The target is the DUF3224 domain-containing protein from Acidobacteriota, and the binder is a 63-residue minibinder.

Target sequence: MKIKSPFKITSWEPHTEENDELADIARARIRKEFTGAMTGTSVANAILYQTPAKSGGYAALERITAKIGEREGTFVVQHSGIRGADGSGPAYGDVVPGSGTDGFEGVTGSMNIGQEDDGEFFLFDLEFK

Starting binder sequence: SEEEKQRKIIMKILEFFVENFSGGNDEEDKKLLEEAKSLSDNLKKLKKFVKKHFPFISWLLSI

Structure prediction before any mutation:
Amino acid sequence: MKIKSPFKITSWEPHTEENDELADIARARIRKEFTGAMTGTSVANAILYQTPAKSGGYAALERITAKIGEREGTFVVQHSGIRGADGSGPAYGDVVPGSGTDGFEGVTGSMNIGQEDDGEFFLFDLEFK
Amino acid sequence: SEEEKQRKIIMKILEFFVENFSGGNDEEDKKLLEEAKSLSDNLKKLKKFVKKHFPFISWLLSI
Repeated sequence: MKIKSPFKITSWEPHTEENDELADIARARIRKEFTGAMTGTSVANAILYQTPAKSGGYAALERITAKIGEREGTFVVQHSGIRGADGSGPAYGDVVPGSGTDGFEGVTGSMNIGQEDDGEFFLFDLEFK
Repeated sequence: SEEEKQRKIIMKILEFFVENFSGGNDEEDKKLLEEAKSLSDNLKKLKKFVKKHFPFISWLLSI
């Protein structure tokens, strides 16, 4: 099942520690709101790295509280991306198997992130049990 | 407003990266941060400015 869900970031909260051996790798808690074919909210922990040349990468685990049609529940995606200095680079992820609750129990699949003139969206390819 | 909330989030991310993860005390990045702060309450102009001068941060807004 293909699911297109526009999103917006509703909060971005960084976390730092003193004497961190990885002080150049940022950590953030990110919250989103989704609209479209999947509605809901999410919370993620992300790790983020920018090189001096302005390329970079990220990895995140994101719990989504979601509604798709009559299905309501939660699931977790793991996603990441690497970006060149010119702004190009895909983001890709997968549903963590076994993470689904209630109407999402047994859900599996993949996702990527797309962009159109009017904003960013998660594009899911989900299989329900 | 929703646009004001989005602008504040963008500025929070931008300030965090310029202050903590830029190539140290890059004076150009600090000047660009001040220019971003001085932009009007126009979210589209701020997003375009960030995309031009801080491409990694612009990418973070899309993930």

Nothing here has been tested at the bench: the structures are computed, and every effect on binding is a model's prediction.

## Round 1: F56Y + W59Q + I63Y

Three substitutions fall at the binder's C-terminal end. In helix 4, F56 packs against target Y49, Q50 and G56, while W59 covers target G57, Y58, G81, I82 and R83. In the final loop, I63 touches target Y58 and I113, and its backbone hydrogen-bonds to target K32.

The modelled interaction gets weaker, so the starting design remains the working design. Y56 keeps only target Q50, Q59 makes light contact with target R83, G87 and E120, and Y63 has no lasting contact. The binder also shifts in its predicted pose. Glutamine probably cannot replace tryptophan's broad aromatic surface, though the three changes cannot be separated.

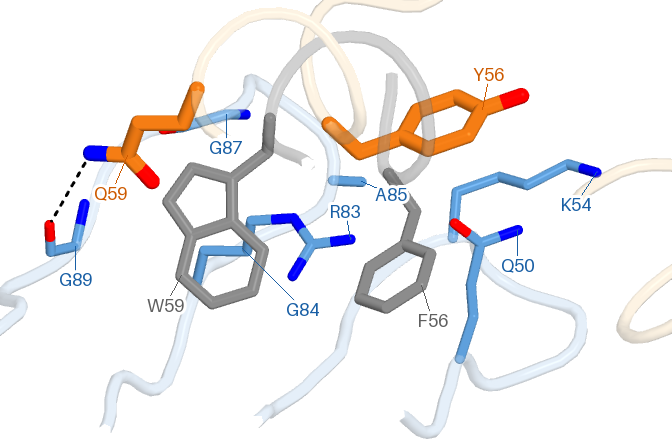
F56Y + W59Q in close-up, with old side chains gray, new ones orange and target residues, including Q50, K54 and R83, blue. These views use one predicted model apiece and draw its polar contacts as dashes; the text goes by what most predictions agree on, which may be fewer bonds.

## Round 2: P55Q + F56Y + W59S

This round returns to helix 4. P55 makes a backbone hydrogen bond to target R83; F56 and W59 have the contacts described in round 1.

The trio is expected to reduce affinity, and the working design stands. Q55 now leans on target D86, Y56 on target Q50 and K54, and S59 on target G87, with a backbone hydrogen bond to target R83. The pose moves again. A likely factor is serine's small size, which leaves most of tryptophan's former contacts empty, but the blame may be shared.

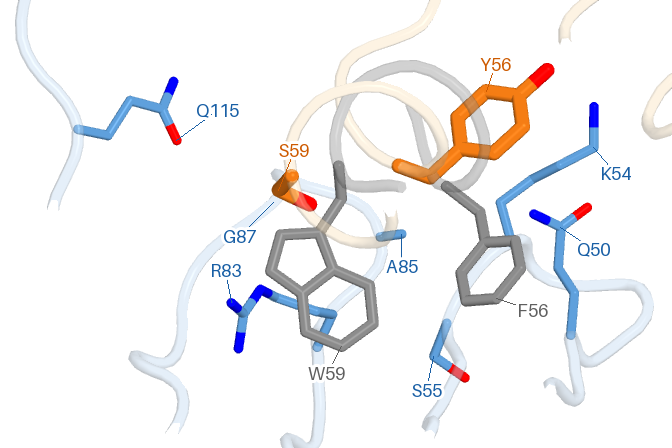
W59S + F56Y in close-up, near target Q50, K54, R83 and G87.

## Round 3: Q6W

Q6 sits in helix 1, where its side chain hydrogen-bonds to the backbone of target I9. The substitution exchanges a polar chain for a large aromatic one.

Predicted binding weakens, and Q6 stays in the working design. W6 packs against target I9, but the hydrogen bond is gone. So is the one between P55's backbone and target R83, at the other end of the binder. The inference is that added bulk does not repay the lost polar contact.

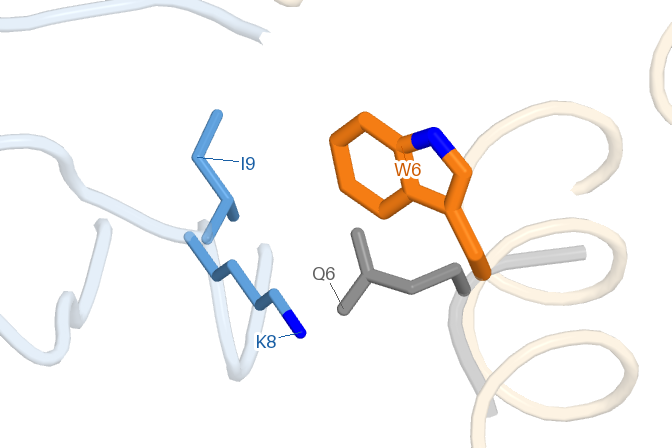
Q6W in close-up, beside target K8 and I9.

## Round 4: I9T

The binder's own I9, also in helix 1, packs against target I9 and T10. Threonine is smaller and carries a hydroxyl.

The model forecasts a large loss of affinity; the working design keeps I9. T9 has no lasting contact with the target, and neighboring Q6 loses its hydrogen bond to the backbone of target I9. Threonine probably offers too little greasy surface to hold this spot.

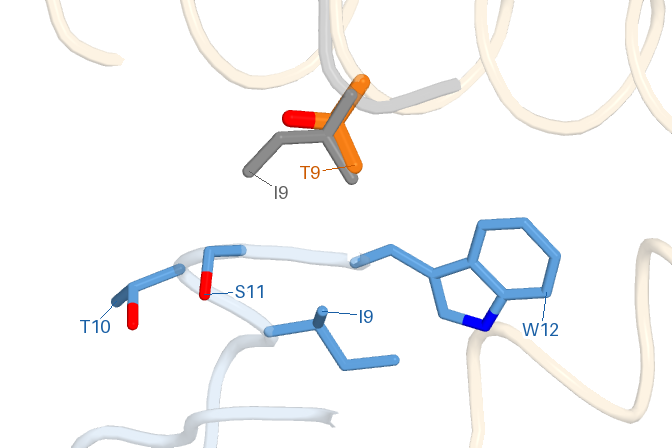
I9T in close-up, beside target I9, T10, S11 and W12.

## Round 5: W59E

Here W59 changes alone. It still covers target G57, Y58, G81, I82 and R83, and the incoming glutamate brings a negative charge close to the positive R83.

The modelled interaction gets weaker, and W59 is retained. E59 does form a salt bridge with target R83 and still touches target Y58, but its contacts with G57, G81 and I82 disappear. The new charge pair apparently does not make up for the lost aromatic surface.

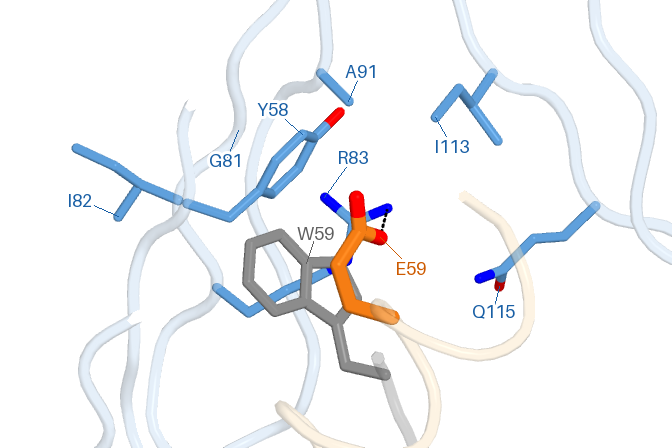
W59E in close-up, near target Y58, G81, I82 and R83.

## Round 6: S62A

S62 lies near the end of helix 4 and packs against target E120. Alanine is about the same size but lacks the hydroxyl.

This substitution is expected to enhance affinity by a wide margin, and S62A enters the working design. A62 touches target Q115 as well as E120. Nearby, K47 of helix 3 gains a salt bridge with target E120. Perhaps a plain methyl suits this close contact better than a polar hydroxyl.

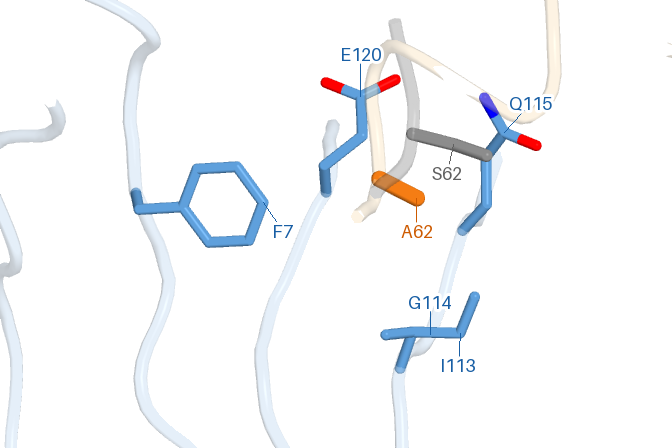
S62A in close-up, beside target I113, Q115 and E120.

## Round 7: K47M

In the updated working design, K47 in helix 3 forms a salt bridge with target E120. Methionine is also long and flexible, but uncharged.

The modelled interaction becomes much weaker, so K47 stays. M47 has no lasting target contact, and F17 in helix 1 loses its contacts with target L48 and Q50. The plain inference is that a neutral side chain cannot answer the negative charge of E120.

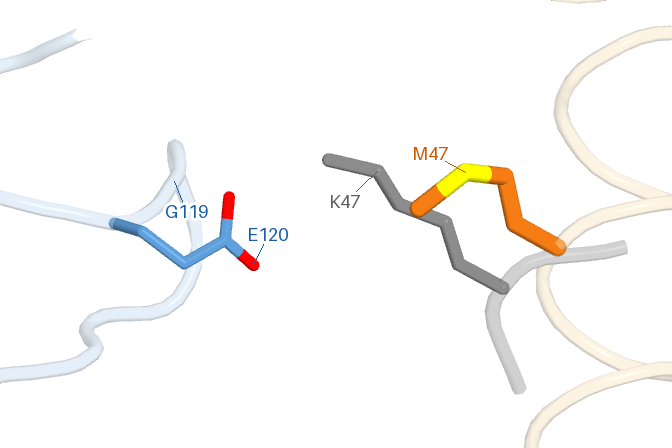
K47M in close-up, beside target G119 and E120.

## Round 8: R7Y + H53N + I57L

R7, in helix 1, has no lasting contact with the target. H53, at the end of helix 3, only brushes target K54, and I57 in helix 4 packs against target Q50.

Together the substitutions are expected to reduce affinity; none is carried forward. Y7 remains without contact, N53 still grazes target K54, and L57 touches Q50 more lightly than isoleucine did. K47's salt bridge with target E120 is also missing, which may contribute. The round cannot say which change matters most.

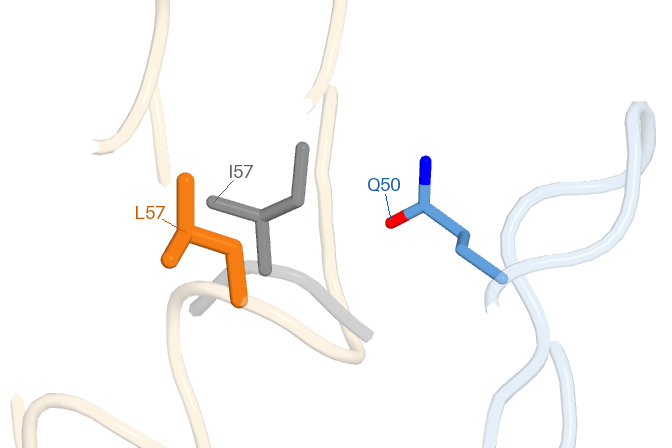
I57L in close-up, beside target Q50.

## Round 9: F54L

F54 sits in the loop before helix 4 and packs against target K54. Leucine keeps the greasy character but not the ring.

Predicted affinity falls, and the working design keeps F54. L54 has no lasting contact with the target. A new salt bridge between binder K51 and target D117 does not rescue the design. Leucine may simply lack the aromatic surface that phenylalanine offers the lysine.

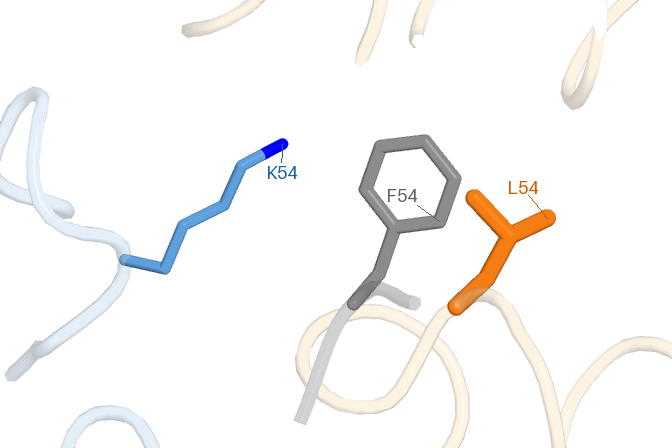
F54L in close-up, beside target K54.

## Round 10: P55A

In the working design, P55 at the start of helix 4 packs against target K54 and A85. This round tests it alone.

A much weaker interaction is predicted, and P55 remains. A55 keeps target A85 but loses K54. Elsewhere, K47's salt bridge with target E120 and S58's backbone hydrogen bond to target Q115 both vanish. Proline stiffens the chain in a way that neither alanine nor round 2's glutamine can, which may be why it helps here.

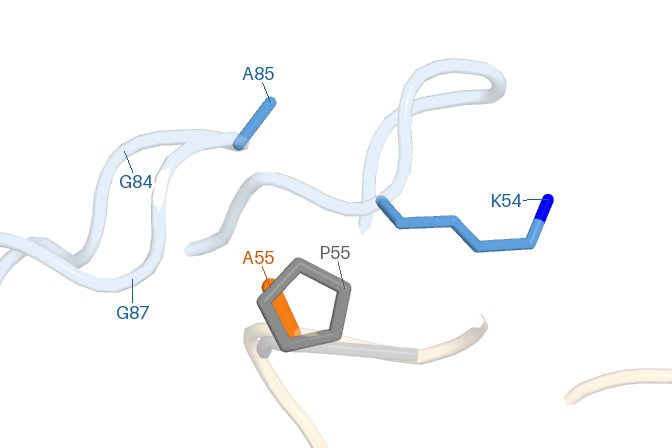
P55A in close-up, near target K54, G84, A85 and G87.

## Round 11: L61Y

L61, in helix 4, packs against target E120. Tyrosine is larger, aromatic and tipped with a hydroxyl.

The substitution is expected to reduce affinity, leaving the working design unchanged. Y61 reaches toward target F7, I9, Q115 and E120, yet touches each only lightly. The larger side chain seems to trade one firm contact for several loose ones.

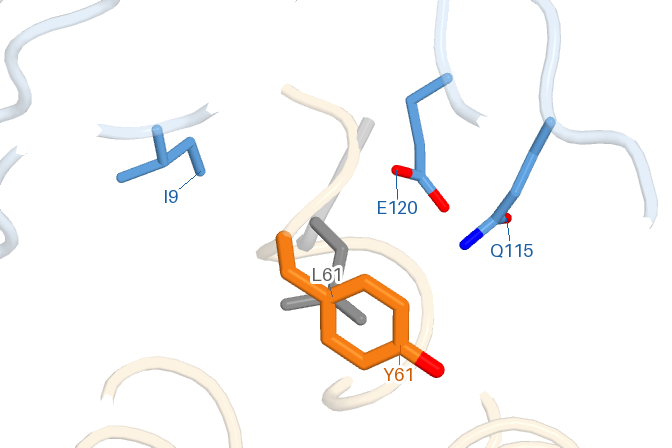
L61Y in close-up, beside target I9, Q115 and E120.

## Round 12: K47S

K47 and its salt bridge with target E120 come up again, this time with a short, polar replacement.

The model again predicts a large loss of affinity, and lysine is kept. S47 has no lasting target contact, while S58 loses its backbone hydrogen bond to target Q115. Serine is polar where methionine is greasy, but both lack the positive charge, the likeliest common cause.

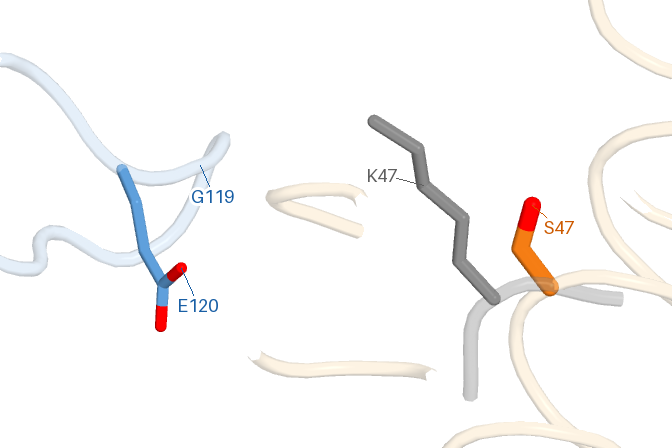
K47S in close-up, beside target G119 and E120.

## Round 13: G24T + D29Y + K47N

G24, in the loop after helix 1, has no lasting target contact. D29 in helix 2 forms a salt bridge with target K54, and K47 forms its usual one with target E120.

The modelled interaction is far weaker, and all three substitutions are dropped. T24 grazes target K54. Y29 packs against that lysine and hydrogen-bonds to it, so contact there survives in another form. N47 has none. Losing the charge at position 47 fits rounds 7 and 12, but the other two changes may also play a part.

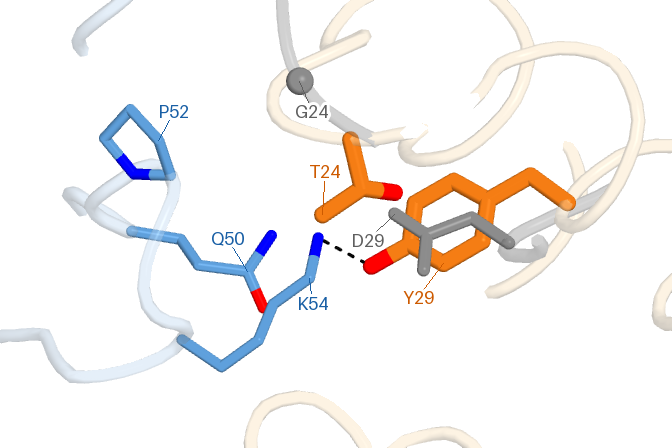
D29Y + G24T in close-up, beside target Q50, P52 and K54.

## Round 14: K5R + F21I + W59F

K5, in helix 1, has no lasting target contact, and F21 in the following loop packs against target D24. In helix 4, W59 now covers target Y58, G81, I82, R83, A91 and I113.

The combination is expected to enhance affinity, and all three substitutions join the working design. R5 packs against target T10, I21 only grazes D24, and F59 keeps every contact of the tryptophan except I82. I63 also gains target I30. Unlike glutamine, serine or glutamate, phenylalanine preserves an aromatic side chain at position 59; still, credit belongs to the set.

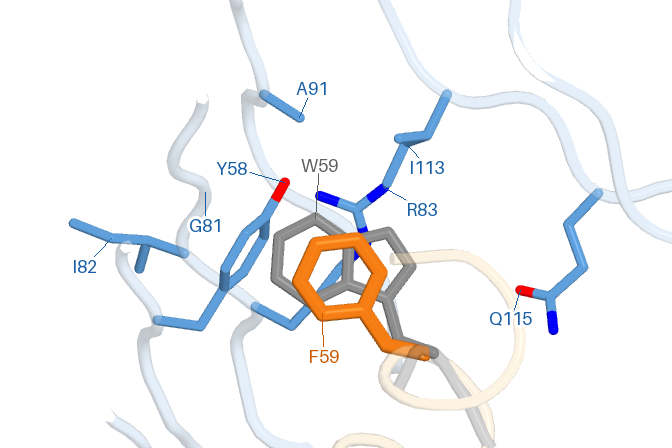
W59F in close-up, near target Y58, G81, R83, A91 and I113.

## Round 15: I13M + D29N + S58Y

I13 in helix 1 packs against target W12, D29 in helix 2 holds its salt bridge with target K54, and S58 in helix 4 makes a backbone hydrogen bond to target Q115.

Predicted affinity is essentially unchanged, so the working design stays as it is. M13 still packs against W12, N29 hydrogen-bonds to K54, and Y58 keeps its backbone bond while adding side-chain contact with Q115. The preserved contacts fit the neutral result, although opposing effects could be canceling.

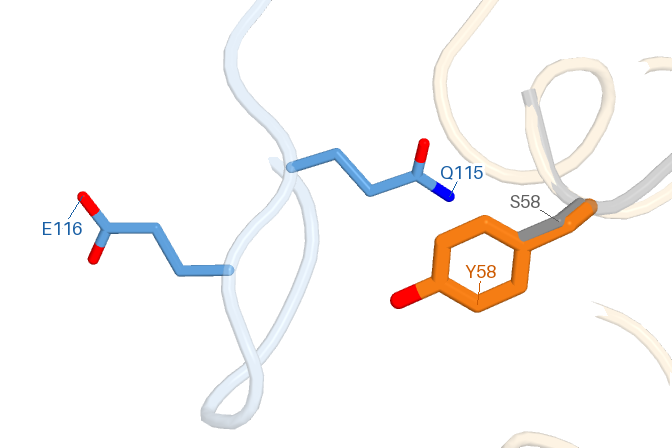
S58Y in close-up, beside target Q115 and E116.

## Round 16: I13M + G23V + S58Y

Two substitutions return from round 15, with the same starting contacts. The new one is at G23, in the loop after helix 1, which has no lasting target contact. D29 is left alone.

A far weaker interaction is predicted, and the working design is kept. The model cannot place this variant reliably against the target, so no new contacts can be read. Because I13M and S58Y were tolerated alongside D29N, G23V is the main suspect: valine's bulk may limit a flexible loop. The round does not prove it.

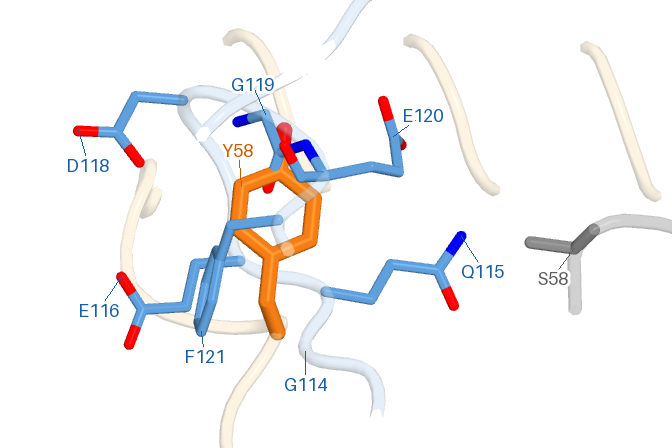
S58Y laid onto the earlier design's pose, near target Q115, E116 and E120.

## Round 17: L60F

L60, in helix 4, packs against target L48. Phenylalanine is larger and aromatic.

The substitution is expected to reduce affinity sharply, and L60 stays. Yet F60 touches more of the target: W12, I30 and Y58 as well as L48. Meanwhile K47 loses its salt bridge with target E120, and F56 loses target Y49 and S55. The larger ring may crowd its surroundings, so a longer contact list does not guarantee better predicted binding.

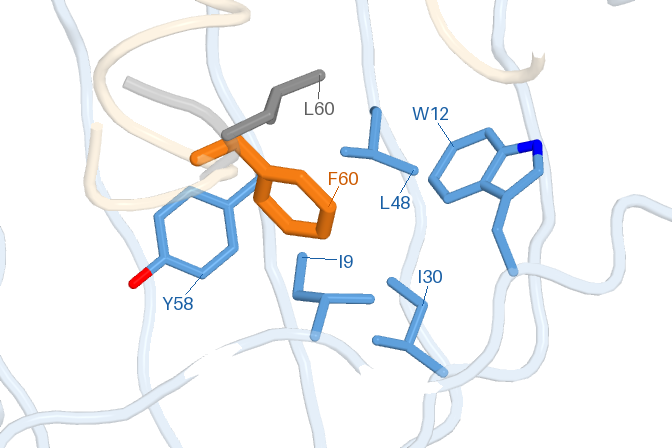
L60F in close-up, beside target I9, W12, I30, L48 and Y58.

## What this target wants from a binder

The final design is the one from round 14, carrying K5R, F21I, W59F and S62A relative to the start. Its predicted binding is far stronger than the starting design's.

Final binder sequence: SEEERQRKIIMKILEFFVENISGGNDEEDKKLLEEAKSLSDNLKKLKKFVKKHFPFISFLLAI

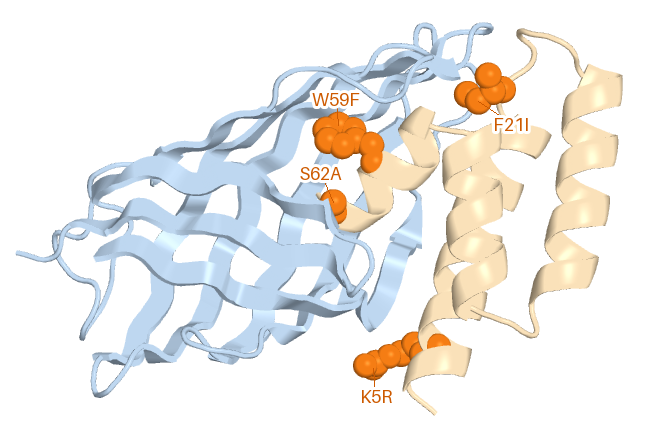
The whole final complex, with the target pale blue, the binder pale orange and the side chains that differ from the start as orange spheres.

The predictions favor a greasy helix 1 with one well-placed polar residue. I9 should stay hydrophobic against target I9 and T10, and Q6 should keep its hydrogen bond. F16 and F17 cover target W12 and its neighbors in the final model, but were never varied.

In helix 4, position 59 favors an aromatic side chain: in the predictions, glutamate does worse alone, glutamine and serine do worse in combinations, and phenylalanine appears in a favorable set. Proline is favored at 55, leucine at 60 and 61, and small alanine at 62. F54 is better left aromatic. F56 and I63 also look worth keeping, though their replacements were tested only in groups.

The clearest electrostatic demand is a positive charge at position 47, facing target E120; methionine and serine, each tried alone, are both predicted to cost much affinity. Position 29 looks more forgiving, since asparagine is tolerated within a neutral set.

What the predictions advise against, then, is removing the charge at 47, putting polar side chains at 9 or 59, or assuming that a bigger residue will improve predicted affinity, as Q6W, L61Y and L60F all warn. Valine at G23 also looks risky, but that suspicion rests on a combined round.